# Editing a minibinder against an IclR family regulator domain

The target was a Pseudonocardiaceae protein containing the C-terminal domain of an IclR family transcriptional regulator; the sequence used may represent just one domain. The site spanned its N-terminus, several strands with their neighboring loops, and a helix near its C-terminus.

Target sequence: MRAAEPVMHSLSADLEETSHLCVLRDREVLTLLSVSGHSFRVHEWEGRGVPADRTSAGRVLLFDATPDELYVRFPGHPALPALWTTIRAARDEGFARVAEEFEAGLSGVSAPVRDFRGRVVAALNISAPHARIGSRLAEAGTRTVTAADVVSAHLGWEPEPPPGRMT

Starting binder, 79 residues: DDDEKKIEKWIKKLEDYKKKVKKEKKKDDDDEDLEKNVKVIEILLKLMKEAEKKGDYDEAYAAWSIFWFLFFGVPPEEQ

The predicted pose of the binder on its target:
């Protein structure tokens, strides 16, 4: 895992929290790999599914979903319009955050990893106890976006330039 | 069609690469990284096979792109 680990290690070291690279399977988030702080290894979570609709990583992985796709993916979901609104707001912010919504005491941020098409193909996630990260979710989100953009560049993604011409 | 044939070729490449990684992992090396690499390839294979069954080229390509990034650090040659 040559290219992902240096970026994830730098992010985890900077925030002193565990980072995860996540993918979507149906309505679950699967963690492909995790990088913890230097002293501790938390590695038994890879491949475990968590709900995409209730996690920051899942919401990022759904950034490109249409309303029809959400309807098909979450049959019988009690609050699909609210989920759609939440996903769109996170997309507009550039990252998703969850403060104890999935599990009490756990908070996180996630940022999109994009391929050359600009489509989200993975999420880079920071999950941590709310007591440690809850007051700095915006900062953690911004740093996570920066790391995710480095990963996206390795996938051939070029961010859209600001208004006007750029090189 | 052409998309289904591409996805089948990608699946074959991941399966062949998984075998290569398993072969390199043998012997007395207690290499947790190699074991994790096999598990990651298996997850990506599952995603690609499910995408093939649904005819979802974009989902299969996403898994293919992640495979190339994780193991080679570059996008796939075919874009």
């Amino acid at each position: 895992m040559r290219a992902a680990e240096p970026v994830m290690h730098s992010l985890s070291a900077d925030l002193e929290e565990t980072s995860h690279l996540c993918v979507l399977r149906d309505r679950e988030v699967l963690t492909l790999l995790s990088v913890s702080g230097h002293s501790f290894r938390v590695h038994e979570w890879e491949g475990r599914g968590v709900p995409a609709d209730r996690t920051s990583a899942g919401r990022v992985l759904l950034f490109d979903a249409t309303p029809d796709e959400l309807y098909v993916r979450f049959p019988g979901h009690p609050a699909l319009p609210a989920l759609w609104t939440t996903i769109r707001a996170a997309r507009d912010e550039g990252f998703a955050r969850v403060a104890e919504e999935f599990e009490a005491g756990l908070s996180g941020v996630s940022a999109p990893v994009r391929d050359f098409r600009g489509r989200v193909v993975a999420a880079l996630n920071i999950s941590a106890p709310h007591a440690r990260i809850g007051s700095r979710l915006a900062e953690a989100g911004t740093r996570t976006v920066t790391a995710a953009d480095v990963v996206s560049a390795h996938l051939g993604w070029e961010p859209e330039p600001p208004p006007g011409r750029m090189t | 069609d052409d998309d289904e044939k591409k996805i089948e070729k990608w699946i074959k490449k991941l399966e062949d690469y998984k075998k290569k990684v398993k072969k390199e992992k043998k012997k007395d090396d207690d290499d947790e990284d190699l074991e994790k690499n096999v598990k990651v390839i298996e997850i990506l294979l599952k995603l690609m096979k499910e995408a093939e069954k649904k005819g979802d080229y974009d989902e299969a390509y996403a898994a293919w792109s992640i495979f190339w990034f994780l193991f080679f650090g570059v996008p796939p040659e075919e874009q």

All structures and binding effects described here came from model predictions, and none is an experimental finding.

The binder initially docked mainly through its second and third helices. On helix 2, Val40, Ile43 and Leu47 lay against target Met1, Leu32 and Val23, respectively. On helix 3, Ala62 and Ile66 met target Val121, while Phe69 reached target Val151 and Leu155. Each mutant was built from the best design so far and compared with it.

## 1. Leu70Met

Leu70Met made no appreciable predicted difference and was not kept. On binder helix 3, leucine had rested against target Met1 and formed a backbone hydrogen bond with Arg2. The longer, more flexible methionine preserved these contacts, added a backbone bond to target Met1 and reached Leu21 and Leu32. Either hydrophobic side chain seemed adequate here.

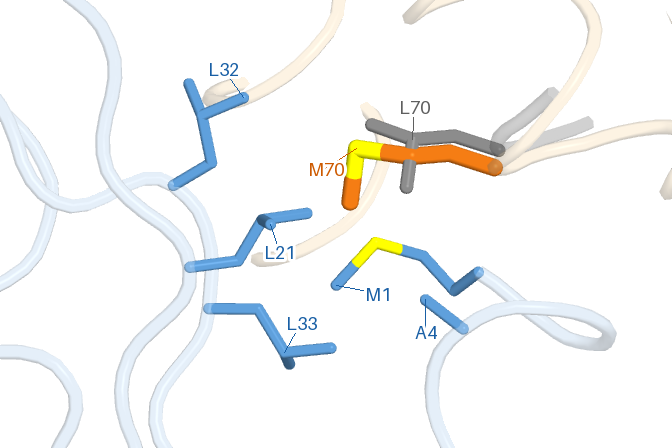
Binder Leu70Met, with the old side chain in gray, the new one in orange, and target residues including Met1, Leu21 and Leu32 in blue. Only one of the repeated predictions is pictured each time, with dashes for its possible hydrogen bonds; some don't hold up in repeat predictions, and the text doesn't count them.

## 2. Lys46Trp and Gln79Val

Together, Lys46Trp and Gln79Val produced a large predicted loss. Lys46, on helix 2, had lain against target Arg25 despite their shared positive charge. Tryptophan kept that contact without the repulsion, but the salt bridge from binder Glu50 to Arg25 disappeared. At the binder's tail, Gln79 had grazed target Phe116, whereas valine found no stable partner. The bulky indole may have disturbed the arrangement around Arg25, though neither edit was tested alone.

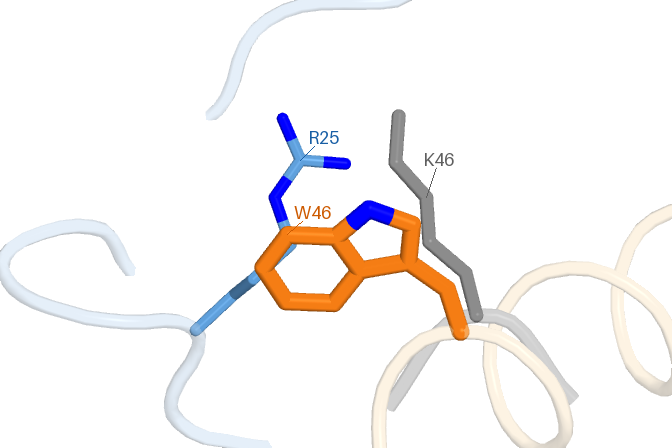
Binder Lys46Trp beside target Arg25.

## 3. Pro75Leu

Pro75Leu was computed to be unfavorable. Proline, in the loop after binder helix 3, had sat against target Leu155, and leucine extended that contact to His154 and Gly156. The wider contact did not explain the loss, although the larger side chain might have been awkward to accommodate at the end of the target helix.

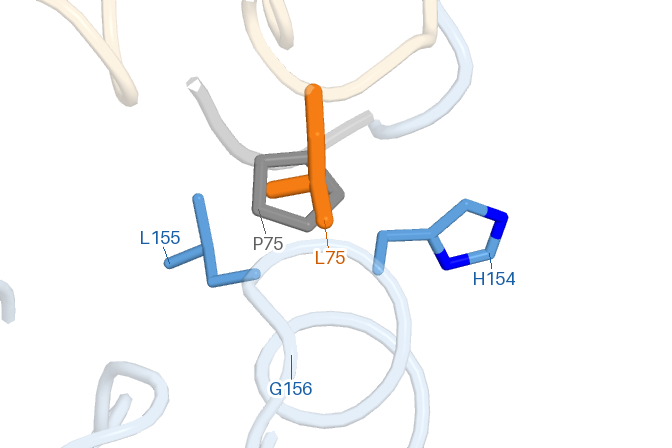
Binder Pro75Leu with target His154, Leu155 and Gly156.

## 4. Phe71Met

Phe71Met gave a predicted gain and became the best design so far. The phenylalanine on helix 3 had packed against target Met1, which methionine only brushed.

Other contacts rearranged. Binder Val40 picked up target Val42, Lys54 formed a salt bridge with target Asp26, and Lys46 traded the like-charged target Arg25 for Trp45. Binder Leu47 lost target Val23. Replacing a rigid ring with a flexible chain may therefore have helped indirectly, by letting helix 2 settle differently.

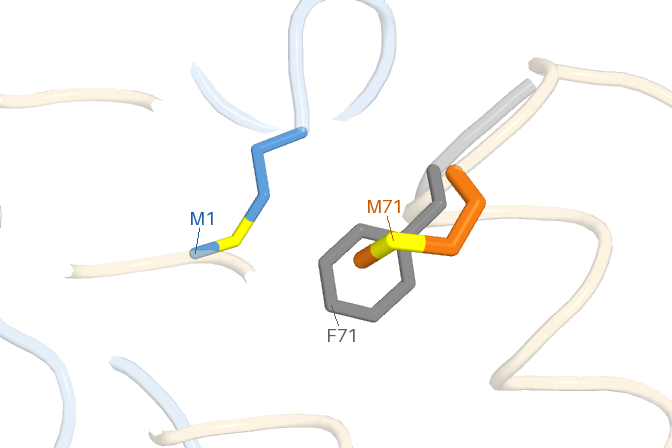
Binder Phe71Met next to target Met1.

## 5. Leu47Tyr

A large predicted loss followed Leu47Tyr. In the Met71 design, this helix 2 leucine lay against target Arg25 and Trp45. Tyrosine contacted target Val23, Leu24 and Arg25 and hydrogen-bonded to the Leu24 backbone, but gave up Trp45.

On the binder, Asp56 and Glu59 also lost their salt bridges to target Arg73, and Ile66 left target Ala122. The larger ring plausibly disturbed the fit more than its hydrogen bond could repay.

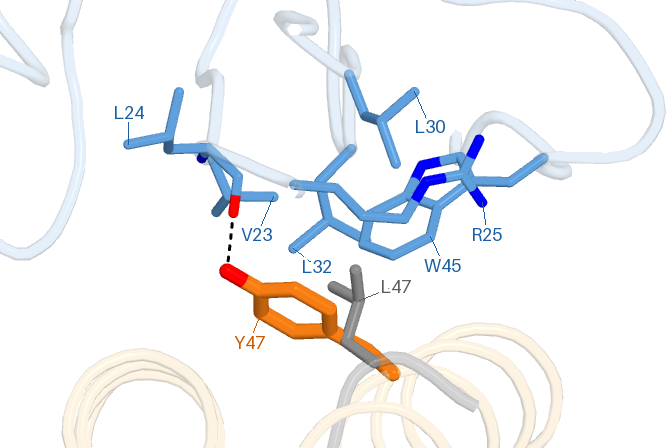
Binder Leu47Tyr among target Val23, Leu24, Arg25 and Trp45.

## 6. Leu47Tyr and Ser65Asn

Combining Leu47Tyr with Ser65Asn was computed to be unfavorable, though less severely than tyrosine alone. Tyr47 again bonded to the target Leu24 backbone and reached Val23, this time retaining both Arg25 and Trp45. On helix 3, Ser65 had skimmed target Val121 and Leu155; asparagine skimmed Asp115 and Leu155.

Both salt bridges to target Arg73 vanished again, binder Lys46 left target Trp45, and binder Asp33 approached the like-charged target Glu5. Asparagine apparently softened the loss, but its faint contacts did not show how.

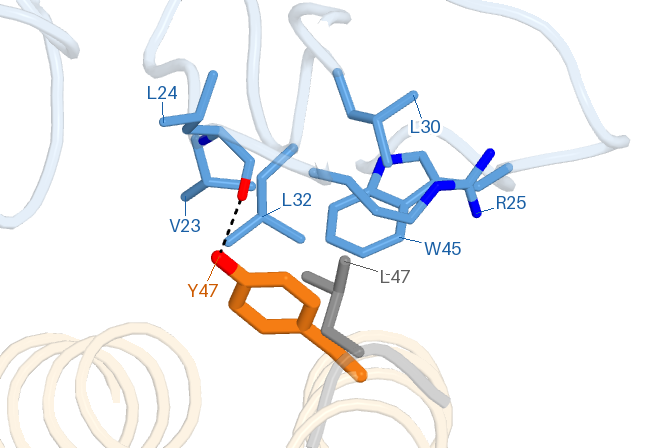
Binder Leu47Tyr in the double mutant, with target Val23, Leu24, Arg25 and Trp45.

## 7. Glu59Ser

Glu59Ser was computed to be about neutral and was not adopted. The helix 3 glutamate had formed a salt bridge with target Arg73, leaned on Arg25 and hydrogen-bonded to the backbone of Asp26, close to that residue's negative charge. Serine made no lasting contact, and binder Asp56 lost Arg73 too. Relief from repulsion may have offset the lost attractions, or these contacts may have contributed little.

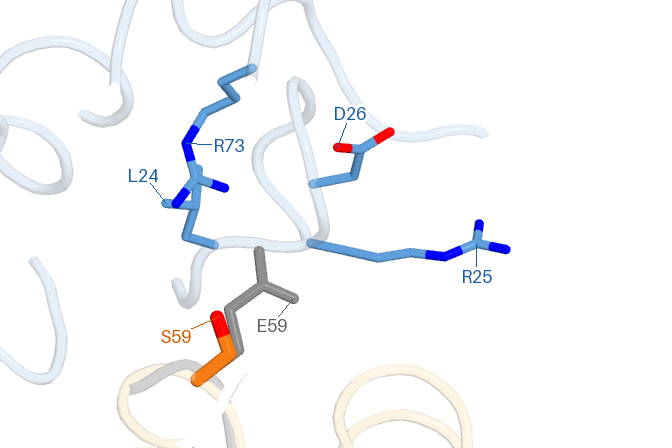
Binder Glu59Ser near target Arg25, Asp26 and Arg73.

## 8. Ser65Glu

With Ser65Glu, predicted binding stayed about level. Where serine had only grazed the target, glutamate formed a salt bridge with target Arg117 but also pressed against the negative Asp115, so attraction and repulsion may have canceled.

The binder shifted as well: Lys46 returned from target Trp45 to Arg25, Leu47 regained target Val23, and Lys36 and Val40 lost their links to target Phe40 and Val42, respectively. Serine was retained.

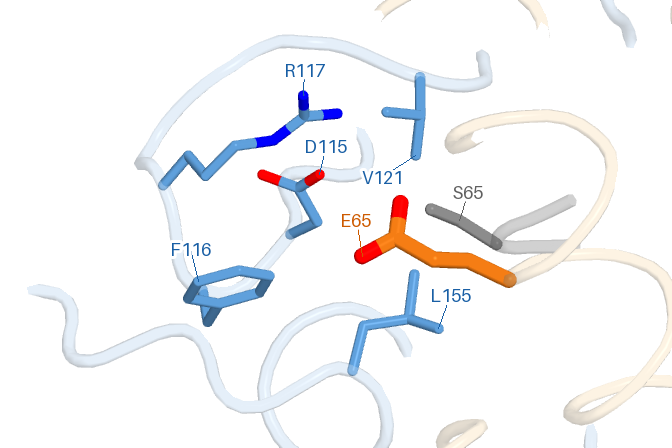
Binder Ser65Glu with target Asp115 and Arg117.

## 9. Asn37Asp and Pro75Ala

The pair Asn37Asp and Pro75Ala brought neither a predicted gain nor a loss. On helix 2, Asn37 had hardly reached target Met1, while aspartate formed a salt bridge with target Arg2. Ala75 kept proline's contact with target Leu155 and, having a free backbone NH, could hydrogen-bond to the His154 backbone.

The binder shifted with the same helix 2 exchanges seen for Ser65Glu, possibly offsetting the new bonds. The individual effects remained unknown, and neither edit was kept.

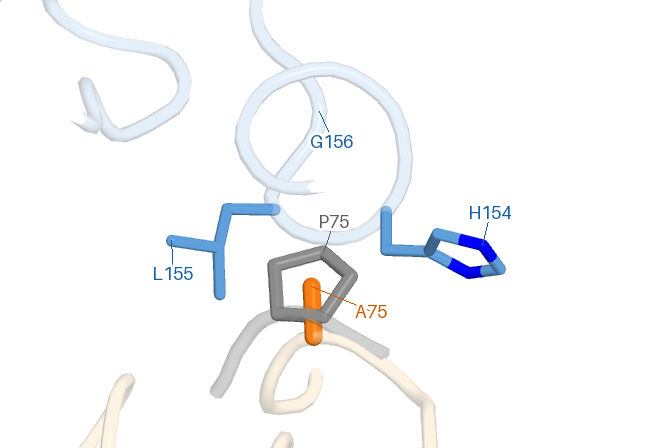
Binder Pro75Ala alongside target His154 and Leu155.

## 10. Asp56Glu

Asp56Glu left predicted binding essentially unchanged. From the loop before binder helix 3, either acid formed a salt bridge with target Arg73. The loop and the long arginine side chain could presumably absorb the extra methylene. Aspartate stayed.

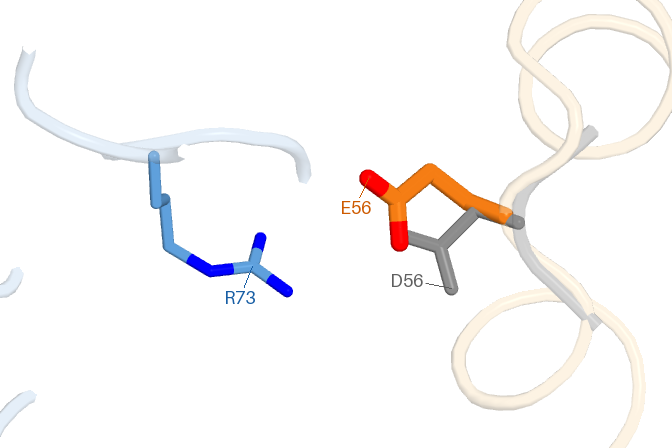
Binder Asp56Glu facing target Arg73.

## 11. Lys36Leu and Ile43Met

Lys36Leu plus Ile43Met, both on helix 2, came out about even in the prediction. Lys36 had hydrogen-bonded to the target Phe40 backbone and touched Val42; leucine, with no side-chain donor, simply packed against both. Methionine exchanged isoleucine's contact with target Trp45 for Leu32, His43 and Glu44. Binder Lys54 also lost its salt bridge to target Asp26. New packing may have balanced the missing polar bonds, and the pair was set aside.

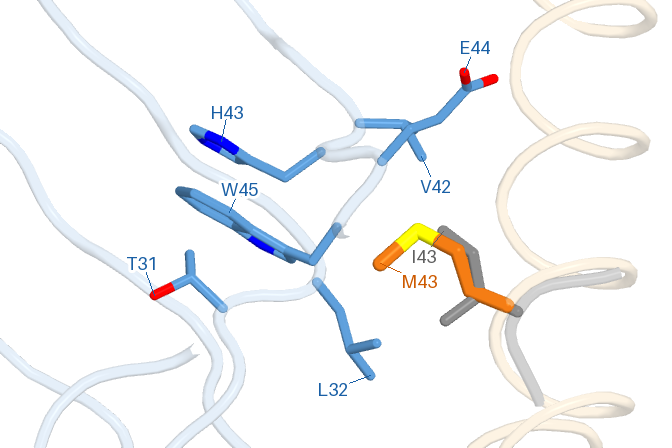
Binder Ile43Met with target Leu32, His43, Glu44 and Trp45.

## 12. Glu50Tyr

No clear predicted change came from Glu50Tyr. The helix 2 glutamate had rested on target Trp45, whereas tyrosine lay against target Arg25, and binder Ile43 lost Trp45 as well. Aromatic rings can pair well with arginine, but this looked like an even trade, and glutamate remained.

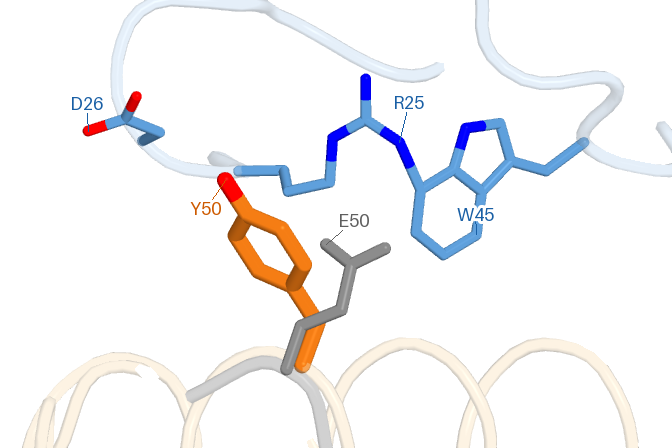
Binder Glu50Tyr near target Arg25 and Trp45.

## 13. Glu59Asp

Shortening the acid with Glu59Asp caused a predicted loss. Aspartate made only glancing contact with target Arg73, giving up glutamate's salt bridge and its contacts with target Arg25 and Asp26. Serine had shed these without penalty, so their absence alone could not explain the result. Aspartate may have kept a costly charge without the reach to pair it, and it also suits helices poorly.

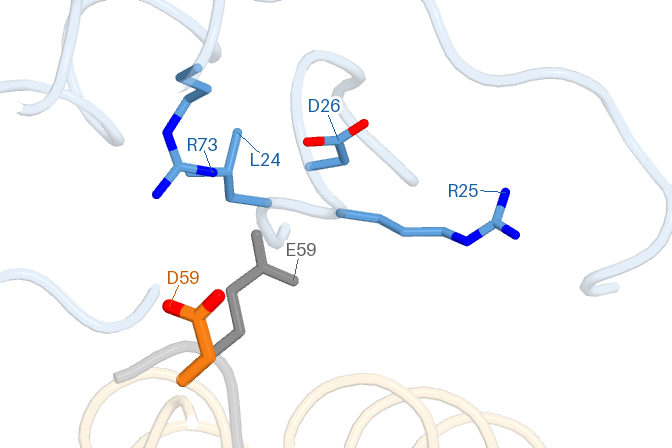
Binder Glu59Asp with target Arg25, Asp26 and Arg73.

## 14. Ser65Pro

Ser65Pro was computed to be strongly unfavorable. Serine had only lightly touched target Val121 and Leu155, but with proline no reliable binding arrangement emerged. Since glutamate was tolerated here, the likely problem was the backbone: proline lacks the amide hydrogen a helix needs and could have distorted helix 3.

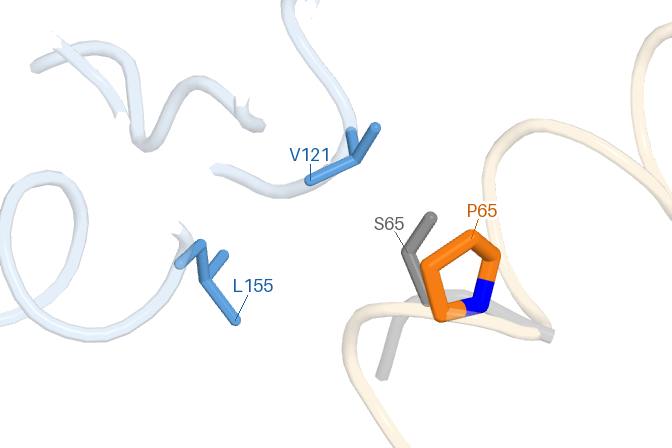
Binder Ser65Pro, shown with target Val121 and Leu155.

## 15. Asp58Glu and Phe69Leu

Asp58Glu together with Phe69Leu yielded a predicted gain, and both helix 3 edits were kept. Asp58 had formed a salt bridge with target Arg119 while sitting near the like-charged target Glu69. The longer glutamate bridged both target Arg117 and Arg119, lay along Arg119 and no longer sat close to Glu69.

Binder Leu69 retained phenylalanine's contacts with target Val151 and Leu155 but dropped Ala3, Ala4 and His154. Binder Lys36 gained packing against target Phe40, while Leu70 lost a backbone bond to target Met1. Better charge pairing was a plausible explanation, but neither edit could be credited separately.

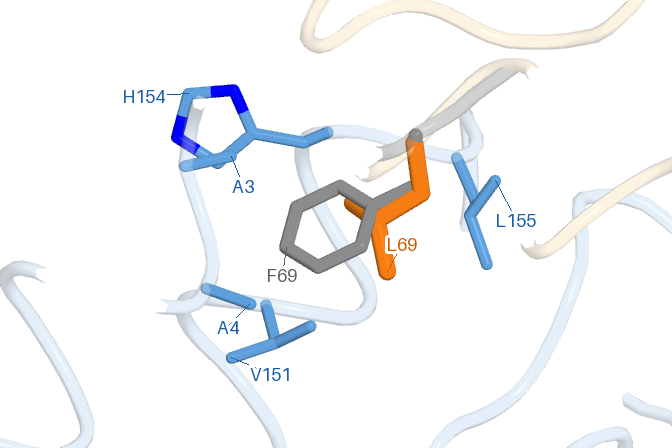
Binder Phe69Leu with target Ala3, Ala4, Val151, His154 and Leu155.

## The resulting design and the target's preferences

The best design overall carried Asp58Glu, Phe69Leu and Phe71Met. It was predicted to bind better than the start, with a confidently modelled interface.

Final binder: DDDEKKIEKWIKKLEDYKKKVKKEKKKDDDDEDLEKNVKVIEILLKLMKEAEKKGDYEEAYAAWSIFWLLMFGVPPEEQ

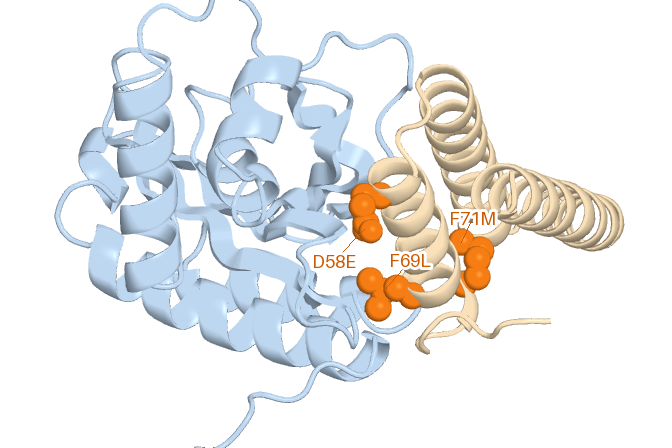
The whole final complex, with the target in pale blue, the binder in pale orange and the side chains that differ from the start as orange spheres.

The predictions favored a largely aliphatic binding face. On helix 2, Val40, Ile43 and Leu47 covered target Met1, Val42, Leu32, Trp45 and Arg25. On helix 3, Ala62 and Ile66 met target Val121 and Ala122, Leu69 met target Val151 and Leu155, and Leu70 and Met71 lay against target Met1. Methionine was preferred over phenylalanine at binder position 71, while either leucine or methionine served at 70.

Around that face, binder acids paired with target arginines: Glu50 with Arg25, Asp56 and Glu59 with Arg73, and Glu58 with Arg117 and Arg119. Glu58 was favored in combination with Leu69, whereas the charges at 50 and 59 were each replaceable.

In the binder, the predictions argued against tyrosine at 47, aspartate at 59, proline at 65, leucine at 75, and Trp46 combined with Val79. They favored moderately sized hydrophobic side chains on intact helices, and extra contacts alone were an unreliable guide to a predicted gain.